The target is an HTH arsR-type domain-containing protein: MNYQQAKTRSDILKALAHPVRVMIVDALTDGDRCGCEFNQLAGIDQSGISRHLAILKKAGILTDRREGMKVFYHLQTPCILKAFECAVEVVREDVQRRNRVLKVI

The starting antibody Fv, numbered sequentially along each chain: VH: EVQLVESGGGLVQPGGSLRLSCAASGFDFDKFRLSWVRQAPGKGLEWVSLIKAFNGNAYYADSVKGRFTISRDNSKNTLYLQMNSLRAEDTAVYYCARFYLKTPEGPEDVWGQGTLVTVSS VL: DIQMTQSPSSLSASVGDRVTITCQASQDGGYPLNWYQQKPGKAPKLLIYDDDKLHTGVPSRFSGSGSGTDFTFTISSLQPEDIATYYCQQNEIYSSTFGQGTKVEIK

Structure prediction before any mutation:
């Protein structure tokens, strides 16, 4: 793997590195949704949601289209959710390691 | 042909357990959210549970939370509903459904014919 | 979760009448609204999706309108085969909600 390939992967991960953006991606895995459906997600306002959608769109993770008065978002690669499951396994393994250390202390 | 077929309904006593199955065919099963919907005799439709595509995260109506477990086996194209601690008010026809959501495949909404669950002494 | 209230709960009309059913959501979640028809002993059938779009094969006498929290379903000229219970529905991010239903009968 060369530097450019690594940078491409890093840029996608940076765009996903926020809890709200992970929640947005999860919400889009099985269908397109209006940006308005994400209002109050994780207790943030609509302007905060719009900023997160823009970050995901700029990174190429989402596309958008207008349908009447609404803007709908599409997740281009729903399989990205499998990476989130793998990330959870990292957390589980580290917690188990820390628990073993605490029991010896 | 896109189909959903429920099975596993029957008569069960209060406090008992029952597992419903829903066999799917004619579509790429693991790409779609799937739901259970129930309808008590003479009553309206009540959403019970859904399971997400890809990661299998599950969500429940408050009326069944802690008692019912939705699951899917993508290798068998089968959706399940494990129902525990059954009550008389759980008596209903249970449908499995793939609700319309905006997808590249367009507006397709698929329901099974339902399976009757009766909870009675 | 959003709750949806349909009005009326039942109605009786003559063949050829215009029938109107309303659905009110407890809040504007931005979710598209769908309309279903259910005949006795059958699974529900999707008629209208995304507020106002006619599902394939559904007769043009059926229509939907509205946005936000207030939605309307109309049968422009009631036919005998339209005897059924009608439901509004929204699919939220992690749940789904149906209205309580409107039973339509012929006088």
């Amino acid at each position: 793997m060369n530097y450019q390939q690594a940078k491409t992967r890093s840029d996608i991960l940076k765009a996903l590195a926020h809890p709200v953006r992970v929640m947005i991606v999860d919400a889009l895995t099985d269908g397109d949704r209006c940006g308005c459906e994400f209002n109050q997600l994780a207790g943030i306002d609509q302007s905060g949601i719009s900023r997160h959608l823009a970050i995901l769109k700029k990174a190429g993770i989402l596309t958008d289209r207008r349908e009447g008065m609404k803007v709908f978002y599409h997740l281009q690669t729903p399989c990205i959710l499998k990476a989130f499951e793998c990330a959870v396994e990292v957390v589980r393994e580290d917690v188990q390691r820390r628990n073993r250390v605490l029991k010896v202390i | 042909e896109v189909q959903l077929v429920e099975s596993g309904g029957g008569l069960v006593q209060p406090g008992g357990s029952l597992r419903l199955s829903c066999a799917a065919s004619g579509f790429d099963f693991d790409k779609f959210r799937l739901s259970w919907v129930r309808q008590a005799p003479g009553k309206g439709l009540e959403w019970v549970s859904l399971i997400k595509a890809f990661n299998g995260n599950a969500y429940y109506a408050d009326s069944v939370k802690g008692r019912f477990t939705i699951s899917r086996d993508n290798s068998k194209n089968t959706l399940y509903l494990q129902m525990n601690s059954l009550r008389a008010e759980d008596t209903a026809v249970y449908y499995c459904a793939r609700f319309y959501l905006k997808t590249p495949e367009g507006p397709e909404d698929v329901w099974g014919q339902g399976t009757l669950v009766t909870v009675s002494s | 979760d959003i709750q949806m209230t349909q009005s009326p709960s039942s109605l009786s009309a003559s063949v050829g009448d215009r029938v109107t059913i309303t659905c009110q959501a407890s809040q504007d979640g931005g979710y598209p609204l769908n309309w279903y028809q259910q005949k006795p002993g059958k699974a529900p059938k999707l008629l209208i999706y995304d507020d106002d779009k006619l599902h394939t094969g559904v007769p043009s006498r059926f229509s939907g309108s509205g946005s936000g929290t207030d939605f309307t379903f109309t049968i422009s000229s009631l036919q005998p085969e339209d005897i059924a219970t009608y439901y509004c529905q929204q699919n939220e991010i992690y749940s789904s909600t149906f209205g309580q239903g409107t039973k339509v009968e012929i006088k």

All structures and binding effects described here are predicted by computation, not measured in a laboratory.

## Step 1: Light 92 and 94

Light Glu92Asp and Tyr94Ala alter two CDR-L3 residues: Glu92 makes a backbone hydrogen bond to target Arg33, and Tyr94 hydrogen-bonds to target Asp26. Predicted binding is weaker, so the starting design remains the current lead. Both bonds disappear, as do heavy-chain links to target Thr29 and Asp30, suggesting that the shorter side chains unsettle the wider site.

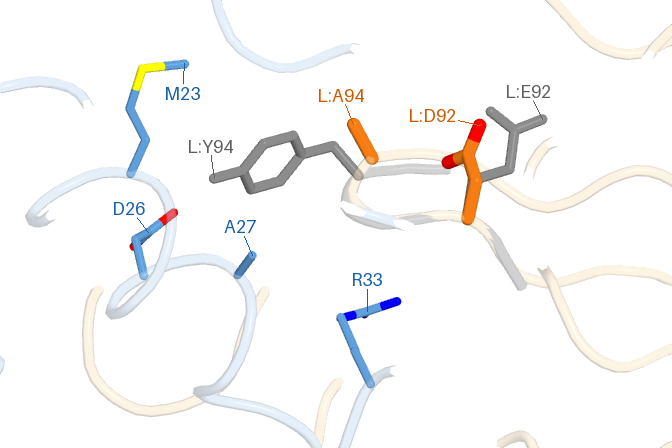
Light Tyr94Ala and Glu92Asp, with old side chains gray, new ones orange, and target Met23, Asp26, Ala27 and Arg33 blue. Dashes in these pictures mark polar contacts in a single prediction; the text counts only contacts that most of the models share.

## Step 2: Heavy 55 and light 50

Heavy Asn55Leu in CDR-H2 accompanies light Asp50Met in CDR-L2. The asparagine hydrogen-bonds to target Asp26 and rests against Glu85; the aspartate has no stable partner. The modelled interface improves, and both changes carry forward. The leucine lies against target Leu81 and Glu85, while the methionine reaches target Phe72. Added hydrophobic contact probably outweighs the lost hydrogen bond, though neither change can be credited alone.

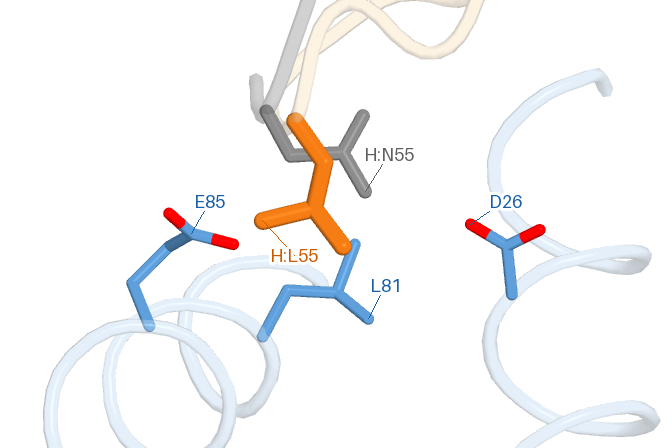
Heavy Asn55Leu with target Asp26, Leu81 and Glu85.

## Step 3: Light 32

Light Pro32Ser replaces a CDR-L1 proline that grazes target Glu37. Predicted affinity is lower. Serine is equally peripheral, but light Tyr31 shifts from target Glu37 to Lys70. The rigid proline may help position its neighbour.

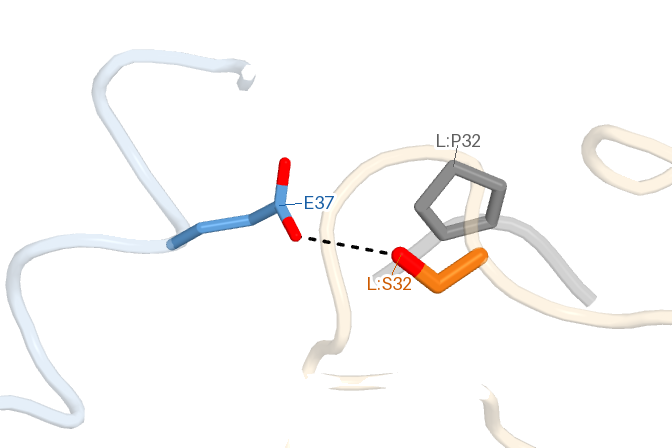
Light Pro32Ser beside target Glu37.

## Step 4: Light 93

Light Ile93Val shortens a CDR-L3 side chain nestled against target Ala27, Arg33 and Leu41. The modelled interface deteriorates. Valine keeps the first two contacts but misses Leu41, so isoleucine's extra carbon appears to supply useful hydrophobic reach.

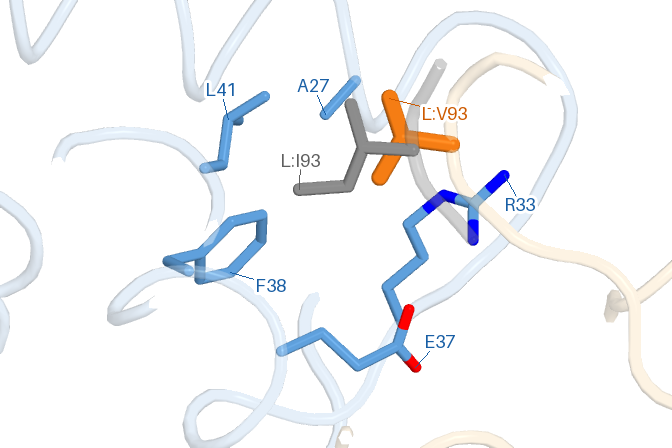
Light Ile93Val among target Ala27, Arg33 and Leu41.

## Step 5: Heavy 101

In CDR-H3, heavy Leu101Asn replaces a leucine lying against target Asp30. The result is weaker predicted binding. Asparagine hydrogen-bonds to that residue's backbone, which may not repay the lost packing and the cost of drawing an amide out of water.

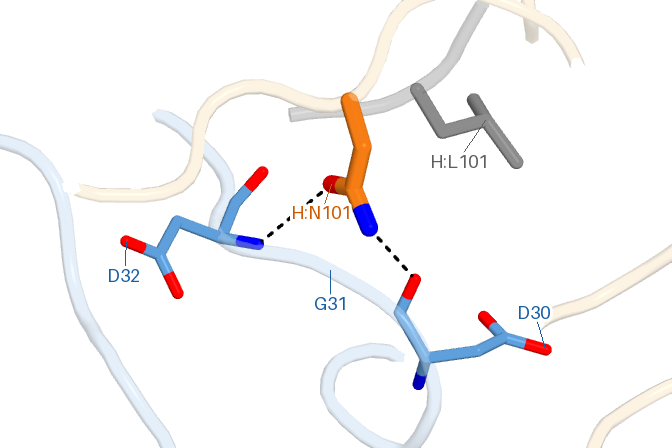
Heavy Leu101Asn with target Asp30, Gly31 and Asp32.

## Step 6: Heavy 33 and light 94

Heavy Arg33Tyr is paired with light Tyr94Phe. The CDR-H1 arginine forms a salt bridge with target Asp30, despite the like charge of target Arg33 nearby; light Tyr94 leans on target Leu41 in the current lead. Predicted affinity is far lower. No reliable binding geometry emerges, so contacts cannot explain the result, although tyrosine cannot supply the arginine's charge.

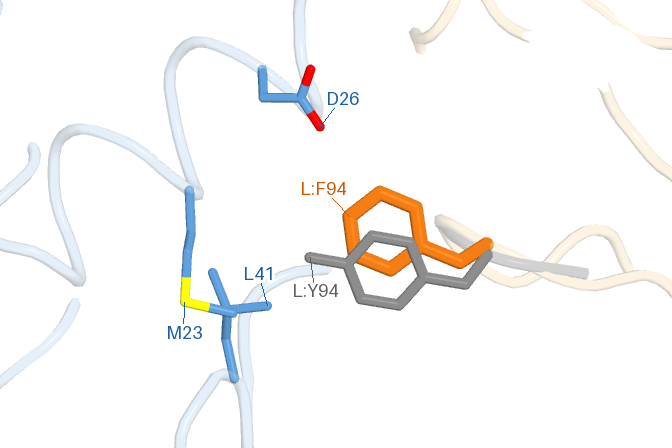
Light Tyr94Phe, overlaid on the earlier design's pose, with target Met23, Asp26 and Leu41.

## Step 7: Heavy 31 and light 29

Heavy Lys31Tyr (CDR-H1) and light Gly29Leu (CDR-L1) affect the rim, where the lysine brushes target Thr29 and the glycine skims target Cys36 and Glu37. The modelled interface deteriorates sharply. The tyrosine meets target Pro78, the leucine scarcely reaches target Lys70, and light Glu92 now sits near target Glu37. Repulsion between those acids, or loss of glycine's flexibility, could contribute.

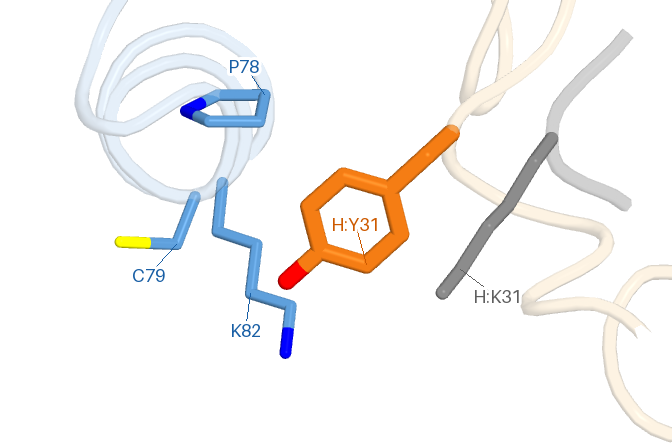
Heavy Lys31Tyr with target Pro78, Cys79 and Lys82.

## Step 8: Heavy 33 and light 94

Heavy Arg33Lys and light Tyr94Thr replace partners of target Asp30 and Leu41, respectively. Predicted binding weakens. Lysine preserves the salt bridge, but threonine finds no lasting contact, and light Ile93 parts from target Arg33. Lost packing is a plausible cause, though lysine may also be an imperfect substitute.

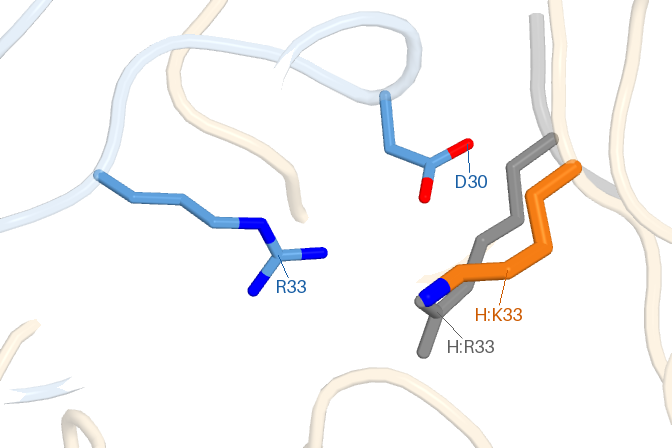
Heavy Arg33Lys with target Asp30 and Arg33.

## Step 9: Heavy 33 and light 51

Heavy Arg33Asn exchanges the arginine paired with target Asp30, while light Asp51Tyr alters a CDR-L2 residue just within reach of target Lys70. Predicted affinity falls. The tyrosine stays marginal, and the asparagine touches Asp30 without a salt bridge. Heavy Lys52 also loses its bridge to that acid, pointing to poorer charge pairing.

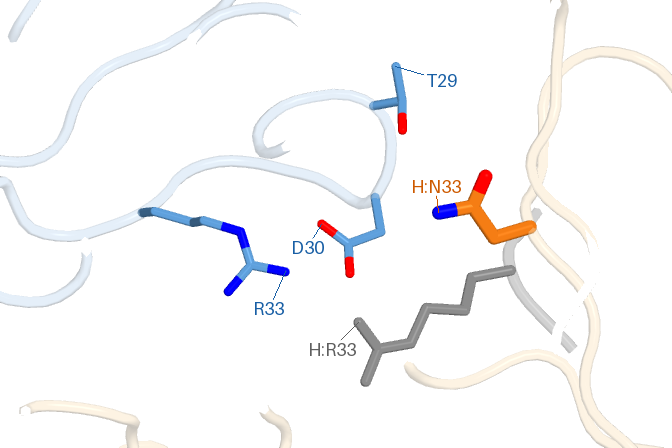
Heavy Arg33Asn with target Thr29, Asp30 and Arg33.

## Step 10: Heavy 55 and 102

Heavy Leu55Ile comes with heavy Lys102Arg. The leucine contacts target Leu81 and Glu85. The CDR-H3 lysine lies against target Asp32 and Phe72, bonds backbone to backbone with Asp32, and forms a salt bridge with Glu67 near the positive Arg65. Predicted binding is weaker. Both replacements keep the same contacts, which leaves the difference unexplained.

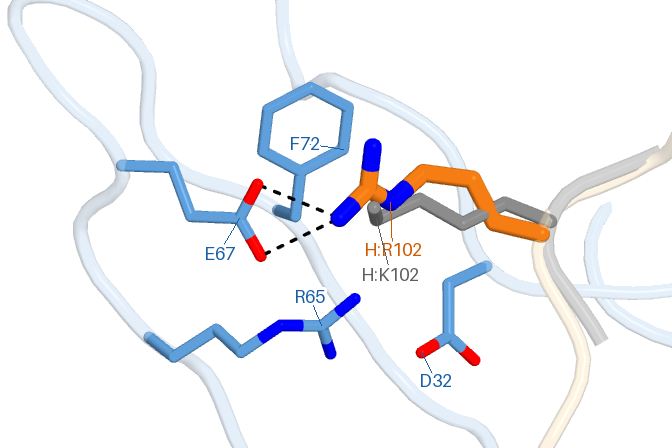
Heavy Lys102Arg with target Asp32, Arg65, Glu67 and Phe72.

## Step 11: Light 30 and 93

Light Gly30Phe joins light Ile93Val. The CDR-L1 glycine lightly touches target Cys36, Glu37 and Lys70; the isoleucine contacts target Ala27, Arg33 and Leu41. This pair gives much lower predicted affinity. Phenylalanine settles against Cys36, and valine again misses Leu41. The decline exceeds that with valine alone, suggesting that bulk at light 30 adds a penalty.

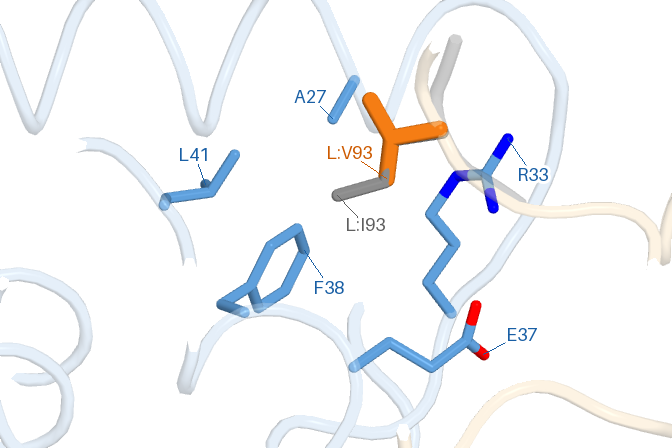
Light Ile93Val with target Ala27, Arg33 and Leu41.

## Step 12: Heavy 102

Heavy Lys102Trp replaces the lysine bonded to target Asp32 and Glu67. The modelled interface deteriorates. Tryptophan spreads across target Arg65, Glu67 and Phe72 but makes neither bond, and the salt bridge from heavy Arg33 to target Asp30 disappears. Aromatic packing apparently does not compensate.

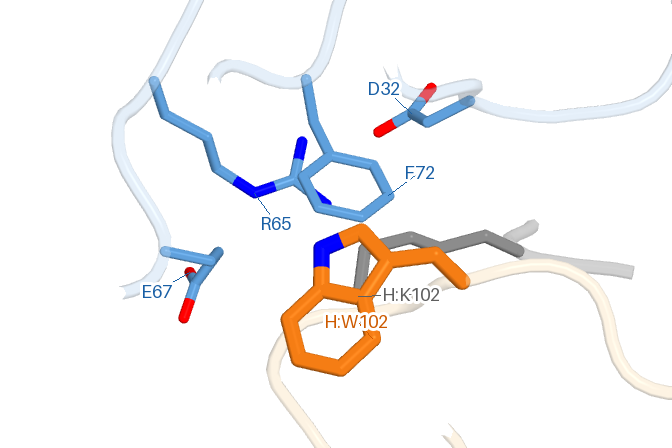
Heavy Lys102Trp with target Asp32, Arg65, Glu67 and Phe72.

## Step 13: Heavy 102 and light 94

Heavy Lys102Tyr changes the same partner of target Asp32 and Glu67, and light Tyr94Glu replaces the ring beside target Leu41. Predicted affinity drops. The new tyrosine touches target Asp32 and Phe72 and makes a backbone hydrogen bond to Arg65, while the glutamate has no steady partner. Lost Leu41 packing may matter, as may the vanished salt bridges from heavy 102 and heavy Arg33.

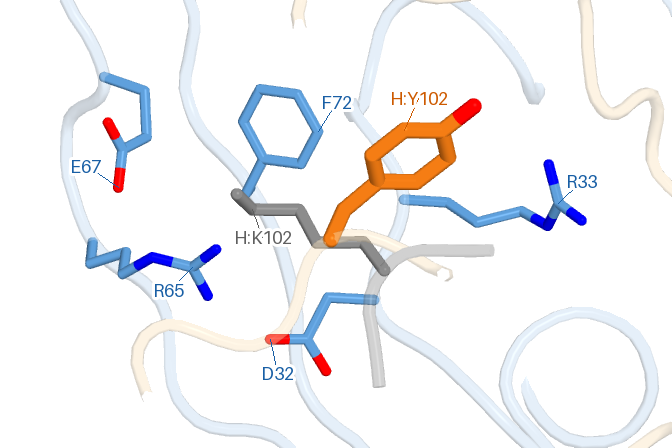
Heavy Lys102Tyr with target Asp32, Arg65, Glu67 and Phe72.

## Step 14: Light 32

Light Pro32Phe puts an aromatic ring where proline only grazes target Glu37. Binding is predicted to be weaker, even though phenylalanine contacts target Cys34, Glu37, Lys70 and Phe72. Together with the serine result, this suggests that proline's backbone constraint matters more than added contact.

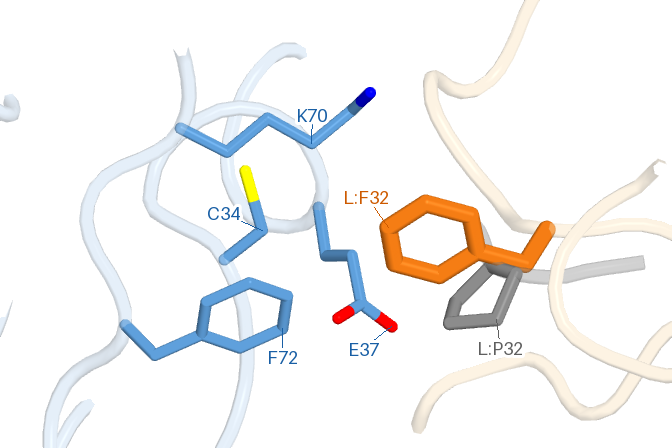
Light Pro32Phe with target Cys34, Glu37, Lys70 and Phe72.

## Step 15: Heavy 52 and light 94

Heavy Lys52Leu is combined with light Tyr94Gly. The CDR-H2 lysine hydrogen-bonds to the backbone of target Asp26 and forms a salt bridge with Asp30; the tyrosine rests on target Leu41. The modelled interface deteriorates greatly. Leucine hardly reaches either aspartate, and glycine makes no stable contact. Losing a charged anchor and aromatic packing together is the likely cause.

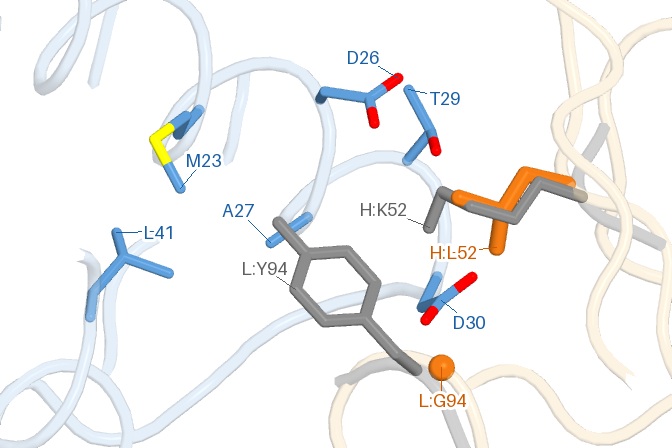
Heavy Lys52Leu and light Tyr94Gly with target Asp26, Asp30 and Leu41.

## Step 16: Light 92

Light Glu92Gln neutralizes a residue that only brushes target Arg33 in the current lead. Predicted affinity is higher, and the change is kept. Glutamine's contact is just as faint, so it does not explain the gain. Removing a negative charge near an acidic surface that includes target Glu37 may ease repulsion.

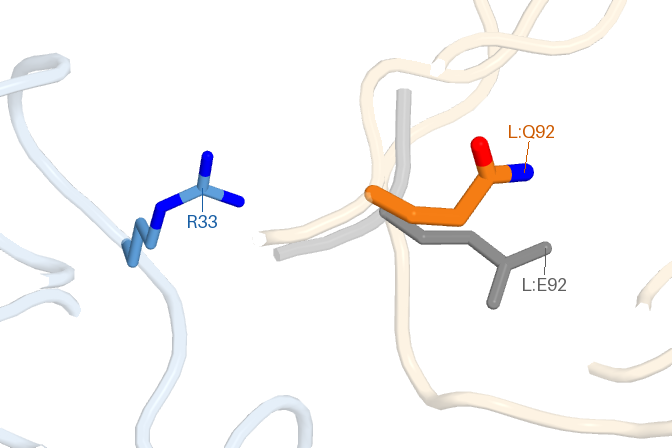
Light Glu92Gln beside target Arg33.

## What the predictions favor

The best design carries heavy Asn55Leu, light Asp50Met and light Glu92Gln: VH: EVQLVESGGGLVQPGGSLRLSCAASGFDFDKFRLSWVRQAPGKGLEWVSLIKAFLGNAYYADSVKGRFTISRDNSKNTLYLQMNSLRAEDTAVYYCARFYLKTPEGPEDVWGQGTLVTVSS VL: DIQMTQSPSSLSASVGDRVTITCQASQDGGYPLNWYQQKPGKAPKLLIYMDDKLHTGVPSRFSGSGSGTDFTFTISSLQPEDIATYYCQQNQIYSSTFGQGTKVEIK

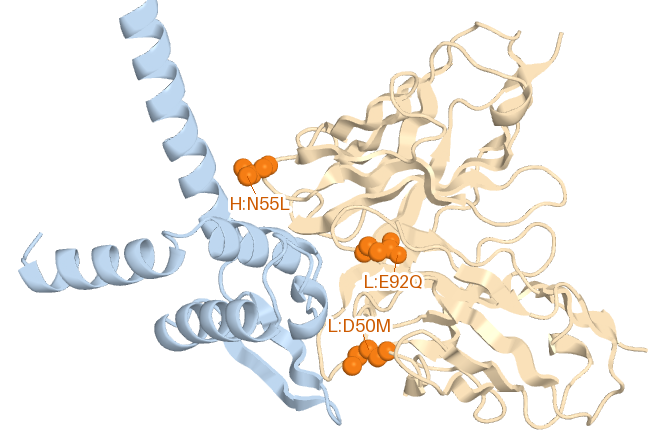
The final complex, with the target pale blue, the binder pale orange and changed side chains as orange spheres.

Predicted binding is far stronger than at the start, and the interface is confidently modelled. The predictions favor positive side chains facing the target's acids: heavy Arg33 and Lys52 at target Asp30, heavy Lys52 also at Asp26, and light Lys53 at Glu67. Around these they favor hydrophobic packing: heavy Phe54 and Leu55 on target Leu81, light Ile93 and Tyr94 on Leu41, and heavy Leu101, light Pro32 and light Met50 on Phe72. Neutral glutamine is preferred to glutamate at light 92.

Lysine fares best among the residues tried at heavy 102, although in the final model heavy Leu101 and Thr103 take over its bonding to target Asp32. Light Tyr94 is never changed alone, so its own contribution is uncertain.

The predictions argue against removing the charges around target Asp30, shortening light Ile93, making heavy 101 polar, or replacing the glycines and proline of CDR-L1, even when a larger residue adds contacts.